The binder covered a mostly helical surface on the ATP-cone domain of the transcriptional repressor NrdR from Bifidobacterium animalis subsp. lactis, where hydrophobic side chains lay beside basic ones. All structures and binding effects described here were computed rather than measured.

Target sequence: LLVKKRSGNVEQFDRNKVIAGVRKACQGRPIHEDDLKRLGQQVEEDLRARGVAQVPSDEVGKAILRPLKDLDEVAYLRFASVYQNFEDLED

Starting 86-residue minibinder: MSEEKKKIMKEFKDIFEKIFKKAAKKNGGIKIKNKKEVFKLHEELSKDFVKYAYKRYKGKLSDEEFLDLLLDFAVIEMDILEKYKN

Folding the sequences together gives this model.
């Protein structure tokens, strides 16, 4: 599974990058490492189930939002404010 | 936290506070009564914040470095807004 970045670069999907970004959003929250691992698995399964070889990076971010909102609303708000606003930058 | 990171976080804080003060003037002042209002305000202000912060650091930070710093700042951003809750 490949991810096409905003820059146009293509890289391999890495579940650990998803988990690391979400972990930062969860700072100070009562979230266990097992929950983060499960979220990363859910996101990967969602993306791979689409039956495509490549996904845009904004679709990776969108796939994170629902599982994260279900896990912790504060972490979701932190992540959504950063990710959605960054991907929406148009100049 | 490195000295370089501390400097960037301070600048992010300055940018965010300017945006917050502008929003307060537009709405005739900001009164935050509960956490739901903190969350709504956070979501509203973050759009402009990310835009201005990106313009300041475009070409100086990689996108990955910038996103990493934004995630760290998001914790601080919520604390700033909680300060104004009654």
């Amino acid at each position: 599974l490949l991810v096409k970045k905003r820059s146009g670069n293509v890289e391999q999907f890495d579940r650990n990058k998803v988990i690391a970004g979400v972990r930062k959003a969860c700072q100070g929250r009562p979230i266990h490492e097992d929950d983060l691992k499960r979220l990363g698995q859910q996101v990967e399964e969602d993306l791979r189930a689409r039956g495509v070889a490549q996904v845009p990076s904004d679709e990776v971010g969108k796939a994170i939002l629902r599982p994260l909102k279900d896990l912790d609303e504060v972490a979701y708000l932190r992540f959504a404010s950063v990710y959605q606003n960054f991907e929406d930058l148009e100049d | 936290m490195s000295e370089e990171k501390k400097k960037i976080m301070k600048e992010f804080k300055d940018i965010f506070e300017k945006i917050f003060k502008k929003a307060a003037k537009k709405n005739g002042g900001i009164k935050i009564k509960n956490k739901k209002e903190v969350f709504k305000l956070h979501e509203e202000l973050s759009k402009d914040f990310v835009k201005y912060a990106y313009k300041r650091y475009k070409g100086k930070l990689s996108d990955e470095e910038f996103l990493d710093l934004l995630l760290d700042f998001a914790v601080i951003e919520m604390d700033i807004l909680e300060k104004y809750k009654n």

Initially, binder helix 2 rested against target Leu77, Asn85, Phe86 and Leu89, while helix 3 covered target Gly21, Lys24, Arg78, Phe79, Val82 and Phe86. Each mutant was made from, and compared with, the best binder so far, termed the parent.

The first mutant changed serine 46 to glutamine and lysine 47 to tyrosine in helix 2. Ser46 had grazed target Ser81 and Asn85, and Lys47 had leaned on Asn85. Predicted affinity was lower than the parent's. Gln46 met target Ser81 and Tyr47 spanned Asn85 and Leu89, added contacts that did not explain the decline.

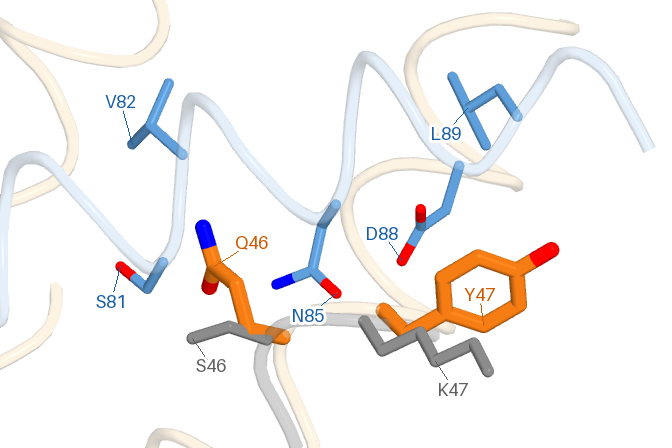
Serine 46 to glutamine and lysine 47 to tyrosine, with old side chains gray, new ones orange, and target Ser81, Asn85 and Leu89 blue. Each close-up shows one of several predicted models, with close polar atoms joined by dashes; some don't hold up in repeat predictions, and the text doesn't count them.

In helix 3, leucine 70, which touched target Val82, was changed to serine. This mutant was predicted to be a better binder than the parent and replaced it. Ser70 still touched Val82, although binder Leu71 no longer did. Binder His42 gained a hydrogen bond to target Ser81, and binder Val50 reached target Phe86. The smaller side chain may have let helix 2 settle closer.

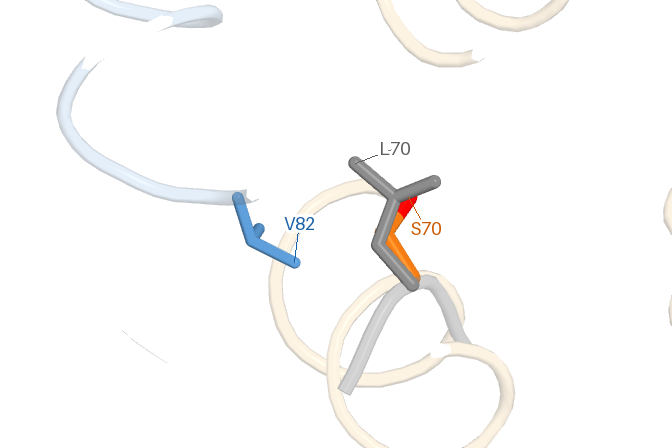
Leucine 70 to serine, beside target Val82.

Aspartate 63 to histidine was combined with serine 70 to glutamate, at helix 3 sites contacting target Phe86 and Val82, respectively. With both in place, the modelled binder fell far short of the parent. Both contacts persisted, and His63 also reached target Arg6. Placing a carboxylate against hydrophobic Val82, or removing one near Arg6, may have been costly.

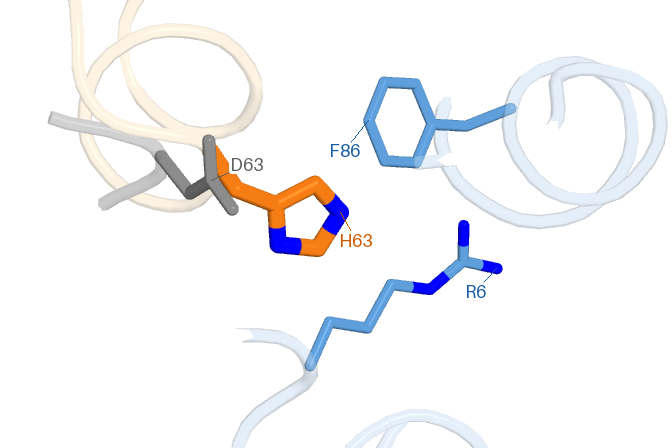
Aspartate 63 to histidine, with target Arg6 and Phe86.

The next mutant changed lysine 51 to tyrosine, alanine 74 to asparagine and valine 75 to alanine. Lys51 had brushed target Leu89, Ala74 and Val75 had lain against target Arg78, and Val75 also against Gln27. Computed association was strongly disfavored relative to the parent. Asn74 hydrogen-bonded to target Arg78 and the Ala25 backbone, but Tyr51 and Ala75 made little contact. The binder shifted, separating its His42 and Glu43 from target Ser81 and Leu77, and the lost packing probably outweighed the new bonds.

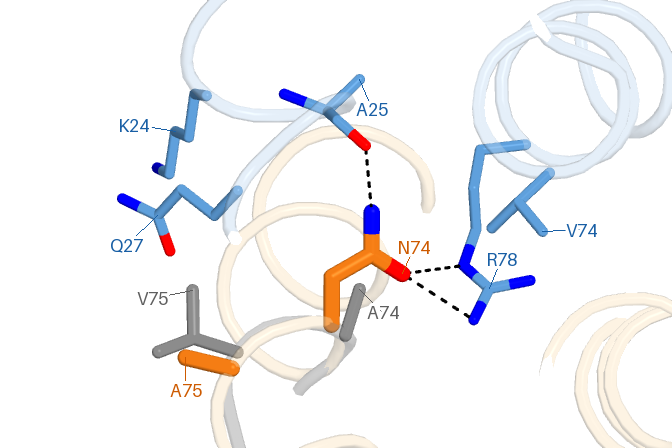
Alanine 74 to asparagine and valine 75 to alanine near target Ala25, Gln27 and Arg78, with the old binder superimposed on the new pose.

Glutamate 43 to methionine was paired with glutamate 64 to aspartate. Glu43, in helix 2, had touched target Leu77, and Glu64, in helix 3, had formed a salt bridge with target Lys17. Predicted affinity was higher, and both mutations were kept. Met43 covered target Leu77 and Ser81, while Asp64 bridged target Lys5 and Lys17 despite lying near acidic Glu11. Either a hydrophobic partner for Leu77 or better charge pairing could have been responsible.

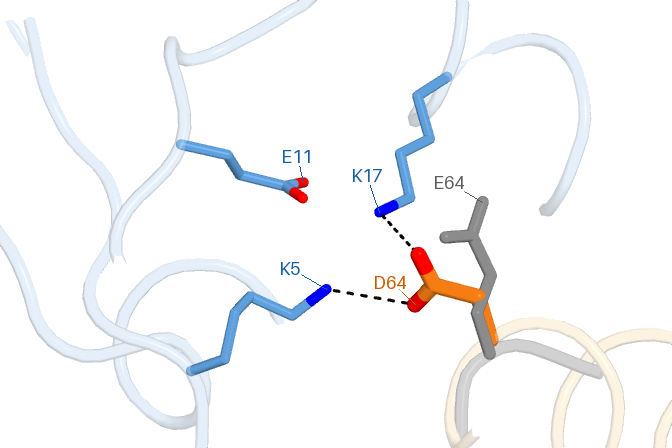
Glutamate 64 to aspartate, among target Lys5, Glu11 and Lys17.

Lysine 36, without a stable target contact, and aspartate 63, against target Phe86, were each changed to glutamate. The mutant was predicted to bind about as well as the parent, which was retained. Glu63 reached the backbone of target Arg6 and Ser7, but its hydrogen bonds to this loop may only have replaced those to water.

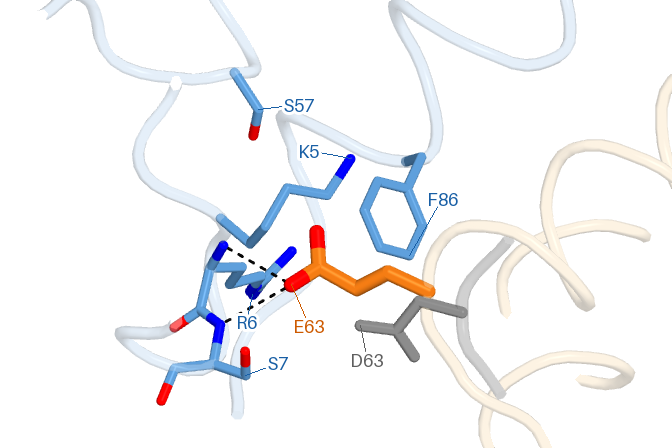
Aspartate 63 to glutamate, with target Arg6, Ser7 and Phe86.

Aspartate 64 to glutamine and aspartate 72 to asparagine replaced helix 3 acids with amides. Asp64 had paired with target Lys5 and Lys17, and Asp72 with target Lys24 while hydrogen-bonding to Gln27. With these mutations, the binder was expected to underperform the parent. Both amides only skimmed the target, suggesting that the lost salt bridges mattered, although binder Met78 gained contact with target Val74.

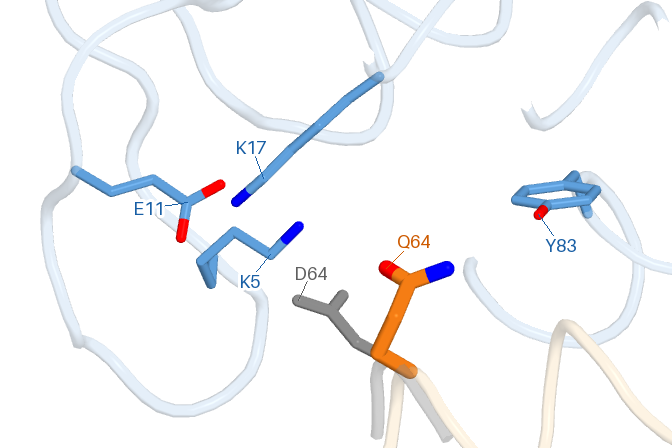
Aspartate 64 to glutamine, near target Lys5, Lys17 and Tyr83.

Histidine 42 to phenylalanine was tested with aspartate 63 to glutamate. His42 had hydrogen-bonded to target Ser81, and Asp63 had adjoined target Phe86. Modelled association was favored over the parent's, and both mutations were carried forward. Phe42 lay across target Leu77, Arg78 and Ser81, and Glu63 bonded to the target Arg6 backbone. Because Glu63 had made little difference in its earlier pairing, the broader nonpolar packing of Phe42 was the likelier cause.

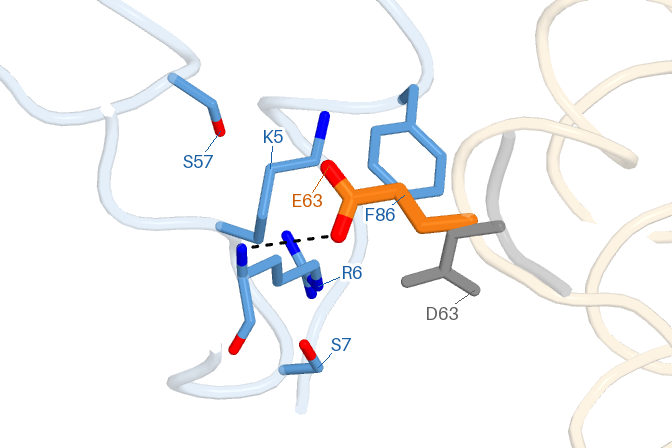
Aspartate 63 to glutamate, beside target Lys5, Arg6 and Phe86.

Another mutant combined tyrosine 54 to threonine, aspartate 64 to glutamate and alanine 74 to lysine. On the target, Tyr54 had covered Phe86 and Leu89, Asp64 had bridged Lys5 and Lys17, and Ala74 had met Arg78. Predicted affinity was far lower than the parent's. Thr54 lost Phe86, Glu64 lost Lys5, and Lys74 lay against target Val82 instead of Arg78. Reduced aromatic packing, poorer charge pairing and a positive charge near Arg78 could each have contributed.

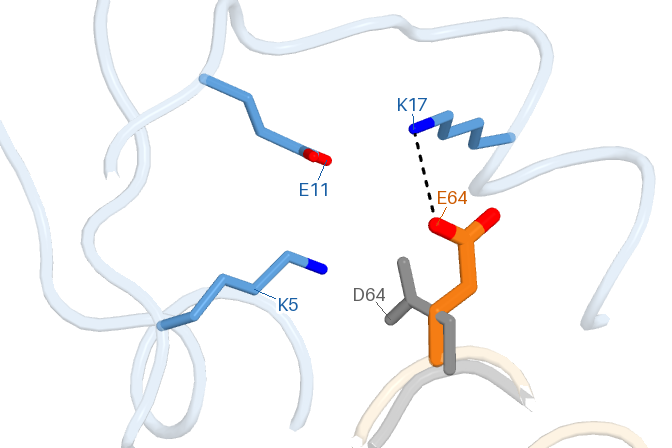
Aspartate 64 to glutamate, with target Lys5, Glu11 and Lys17.

Lysine 25 to glutamate, in helix 1, and asparagine 34 to serine, in a loop, altered residues with no lasting target contact. The mutant was computed to be about as good a binder as the parent and was not kept. Neither replacement engaged the target.

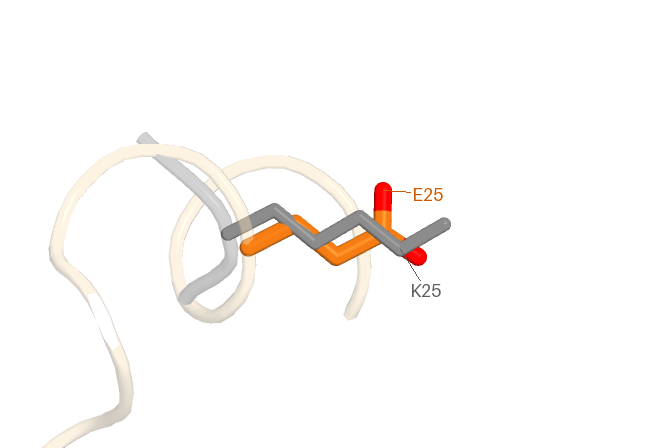
Lysine 25 to glutamate, with no target residue close enough to draw.

Glutamate 63 to isoleucine accompanied leucine 67 to tryptophan in helix 3. Glu63 had engaged target Arg6 and Phe86, and Leu67 target Tyr83 and Phe86. With both in place, the binder was predicted to trail the parent by a wide margin. Trp67 additionally reached target Phe79 and Val82, but Ile63 lost Arg6, and binder Tyr54 and Asp64 parted from target Phe86 and Lys17, respectively. The bulky indole may have displaced its neighbors, although its effect was not isolated.

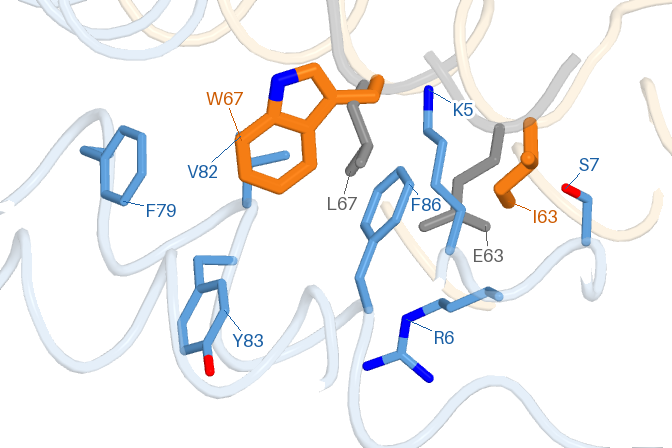
Leucine 67 to tryptophan and glutamate 63 to isoleucine, with target Arg6, Phe79, Val82, Tyr83 and Phe86.

Isoleucine 19 to valine, away from the interface in helix 1, was joined by alanine 74 to serine, against target Arg78. Computed association was on par with the parent's, and neither mutation was adopted. Ser74 preserved the Arg78 contact, presumably being small enough to fit, while binder Val50 and Met78 lost touch with target Phe86 and Arg78, respectively.

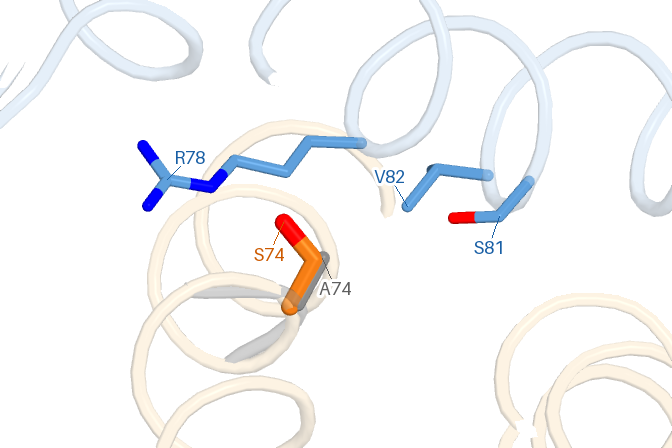
Alanine 74 to serine, near target Arg78, Ser81 and Val82.

In helix 2, phenylalanine 39 was changed to methionine and methionine 43 to tyrosine. Phe39 had covered target Glu73, Val74 and Leu77, and Met43 target Leu77 and Ser81. Predicted affinity fell below the parent's. Met39 kept only Leu77, while Tyr43 left Leu77 and hydrogen-bonded to target Gln84. Thinner hydrophobic cover around Leu77 was a plausible cause.

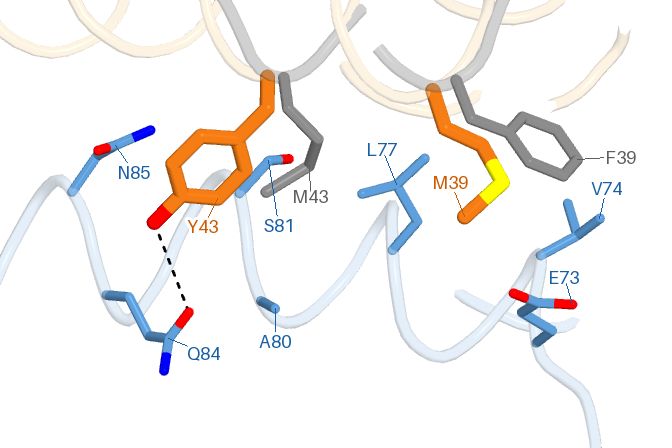
Methionine 43 to tyrosine and phenylalanine 39 to methionine, with target Glu73, Val74, Leu77, Ser81 and Gln84.

Binder lysine 5 to glutamate, valine 50 to isoleucine and alanine 74 to serine were introduced together. The lysine, in helix 1, had no steady target partner, Val50 had touched target Asn85, Phe86 and Leu89, and Ala74 target Arg78. The mutant was predicted to be a better binder and became the parent. Ile50 extended its contacts to target Val82, Ser74 stayed on Arg78, and Glu5 remained off the interface. Since Ser74 had seemed neutral before, fuller packing by Ile50 was the likeliest explanation, although a charge effect from Glu5 was not excluded.

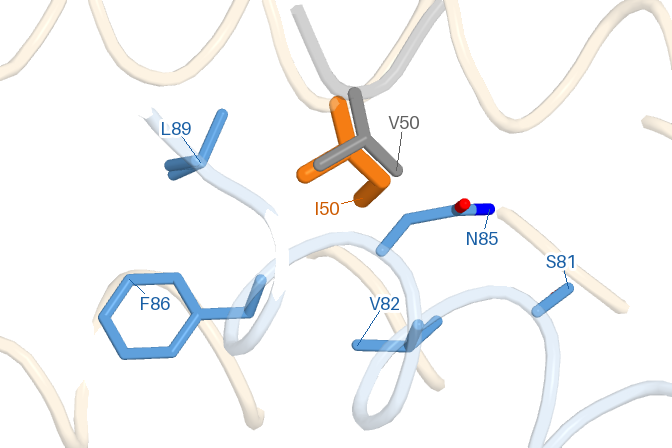
Valine 50 to isoleucine, among target Val82, Asn85, Phe86 and Leu89.

Isoleucine 8 to valine and lysine 25 to glutamate changed helix 1 residues outside the interface. With both in place, the modelled binder roughly matched the parent, which was retained. Neither new side chain settled on the target.

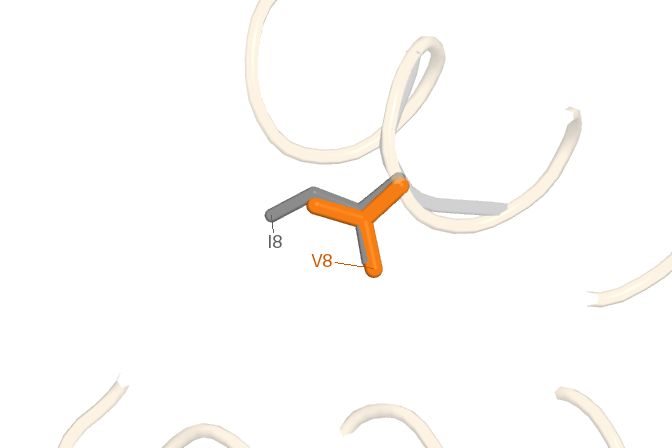
Isoleucine 8 to valine, with no target residue near enough to show.

Serine 2 to threonine, lysine 22 to alanine and asparagine 34 to serine affected loop and helix 1 sites lacking stable target contacts. Predicted association was comparable to the parent's, probably because the replacements also stayed clear of the target, and none was kept.

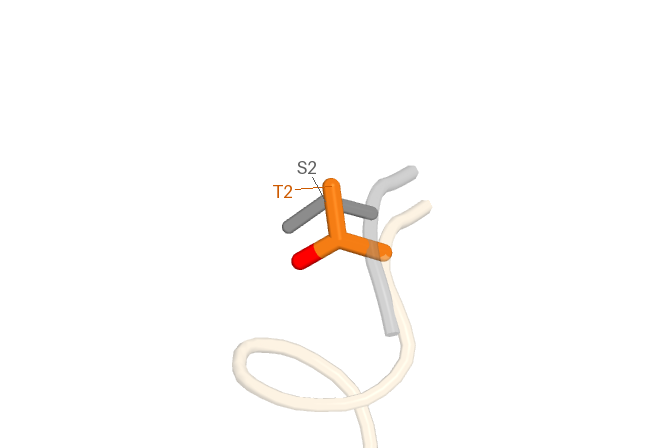
Serine 2 to threonine, with no target residue in drawing range.

The best design overall therefore carried the new residues Glu5, Phe42, Met43, Ile50, Glu63, Asp64, Ser70 and Ser74. It was predicted to bind far better than the starting binder, through a confidently modelled interface.

Final sequence: MSEEEKKIMKEFKDIFEKIFKKAAKKNGGIKIKNKKEVFKLFMELSKDFIKYAYKRYKGKLSEDEFLDLSLDFSVIEMDILEKYKN

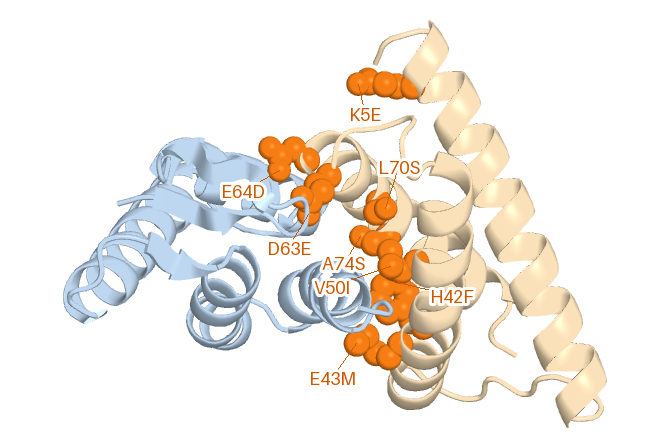
The final complex, with the target pale blue, the binder pale orange and side chains differing from the start as orange spheres.

Overall, the predictions favored hydrophobic side chains along binder helix 2: Phe39, Phe42 and Met43 around target Leu77, and Ile50 and Tyr54 over target Phe86 and Leu89. On helix 3, they favored keeping Leu67 against the target's aromatic residues, with Asp64 and Asp72 facing target Lys5, Lys17 and Lys24, and either acid at position 63. Small residues suited the sites facing target Val82 and Arg78, namely serine at 70 and alanine or serine at 74. Disfavored designs neutralized those acids, reduced the aromatic cover, or placed tryptophan at 67, glutamate at 70, or asparagine or lysine at 74. Only leucine 70 to serine was tested alone, so the other preferences remained inferences from combined mutations.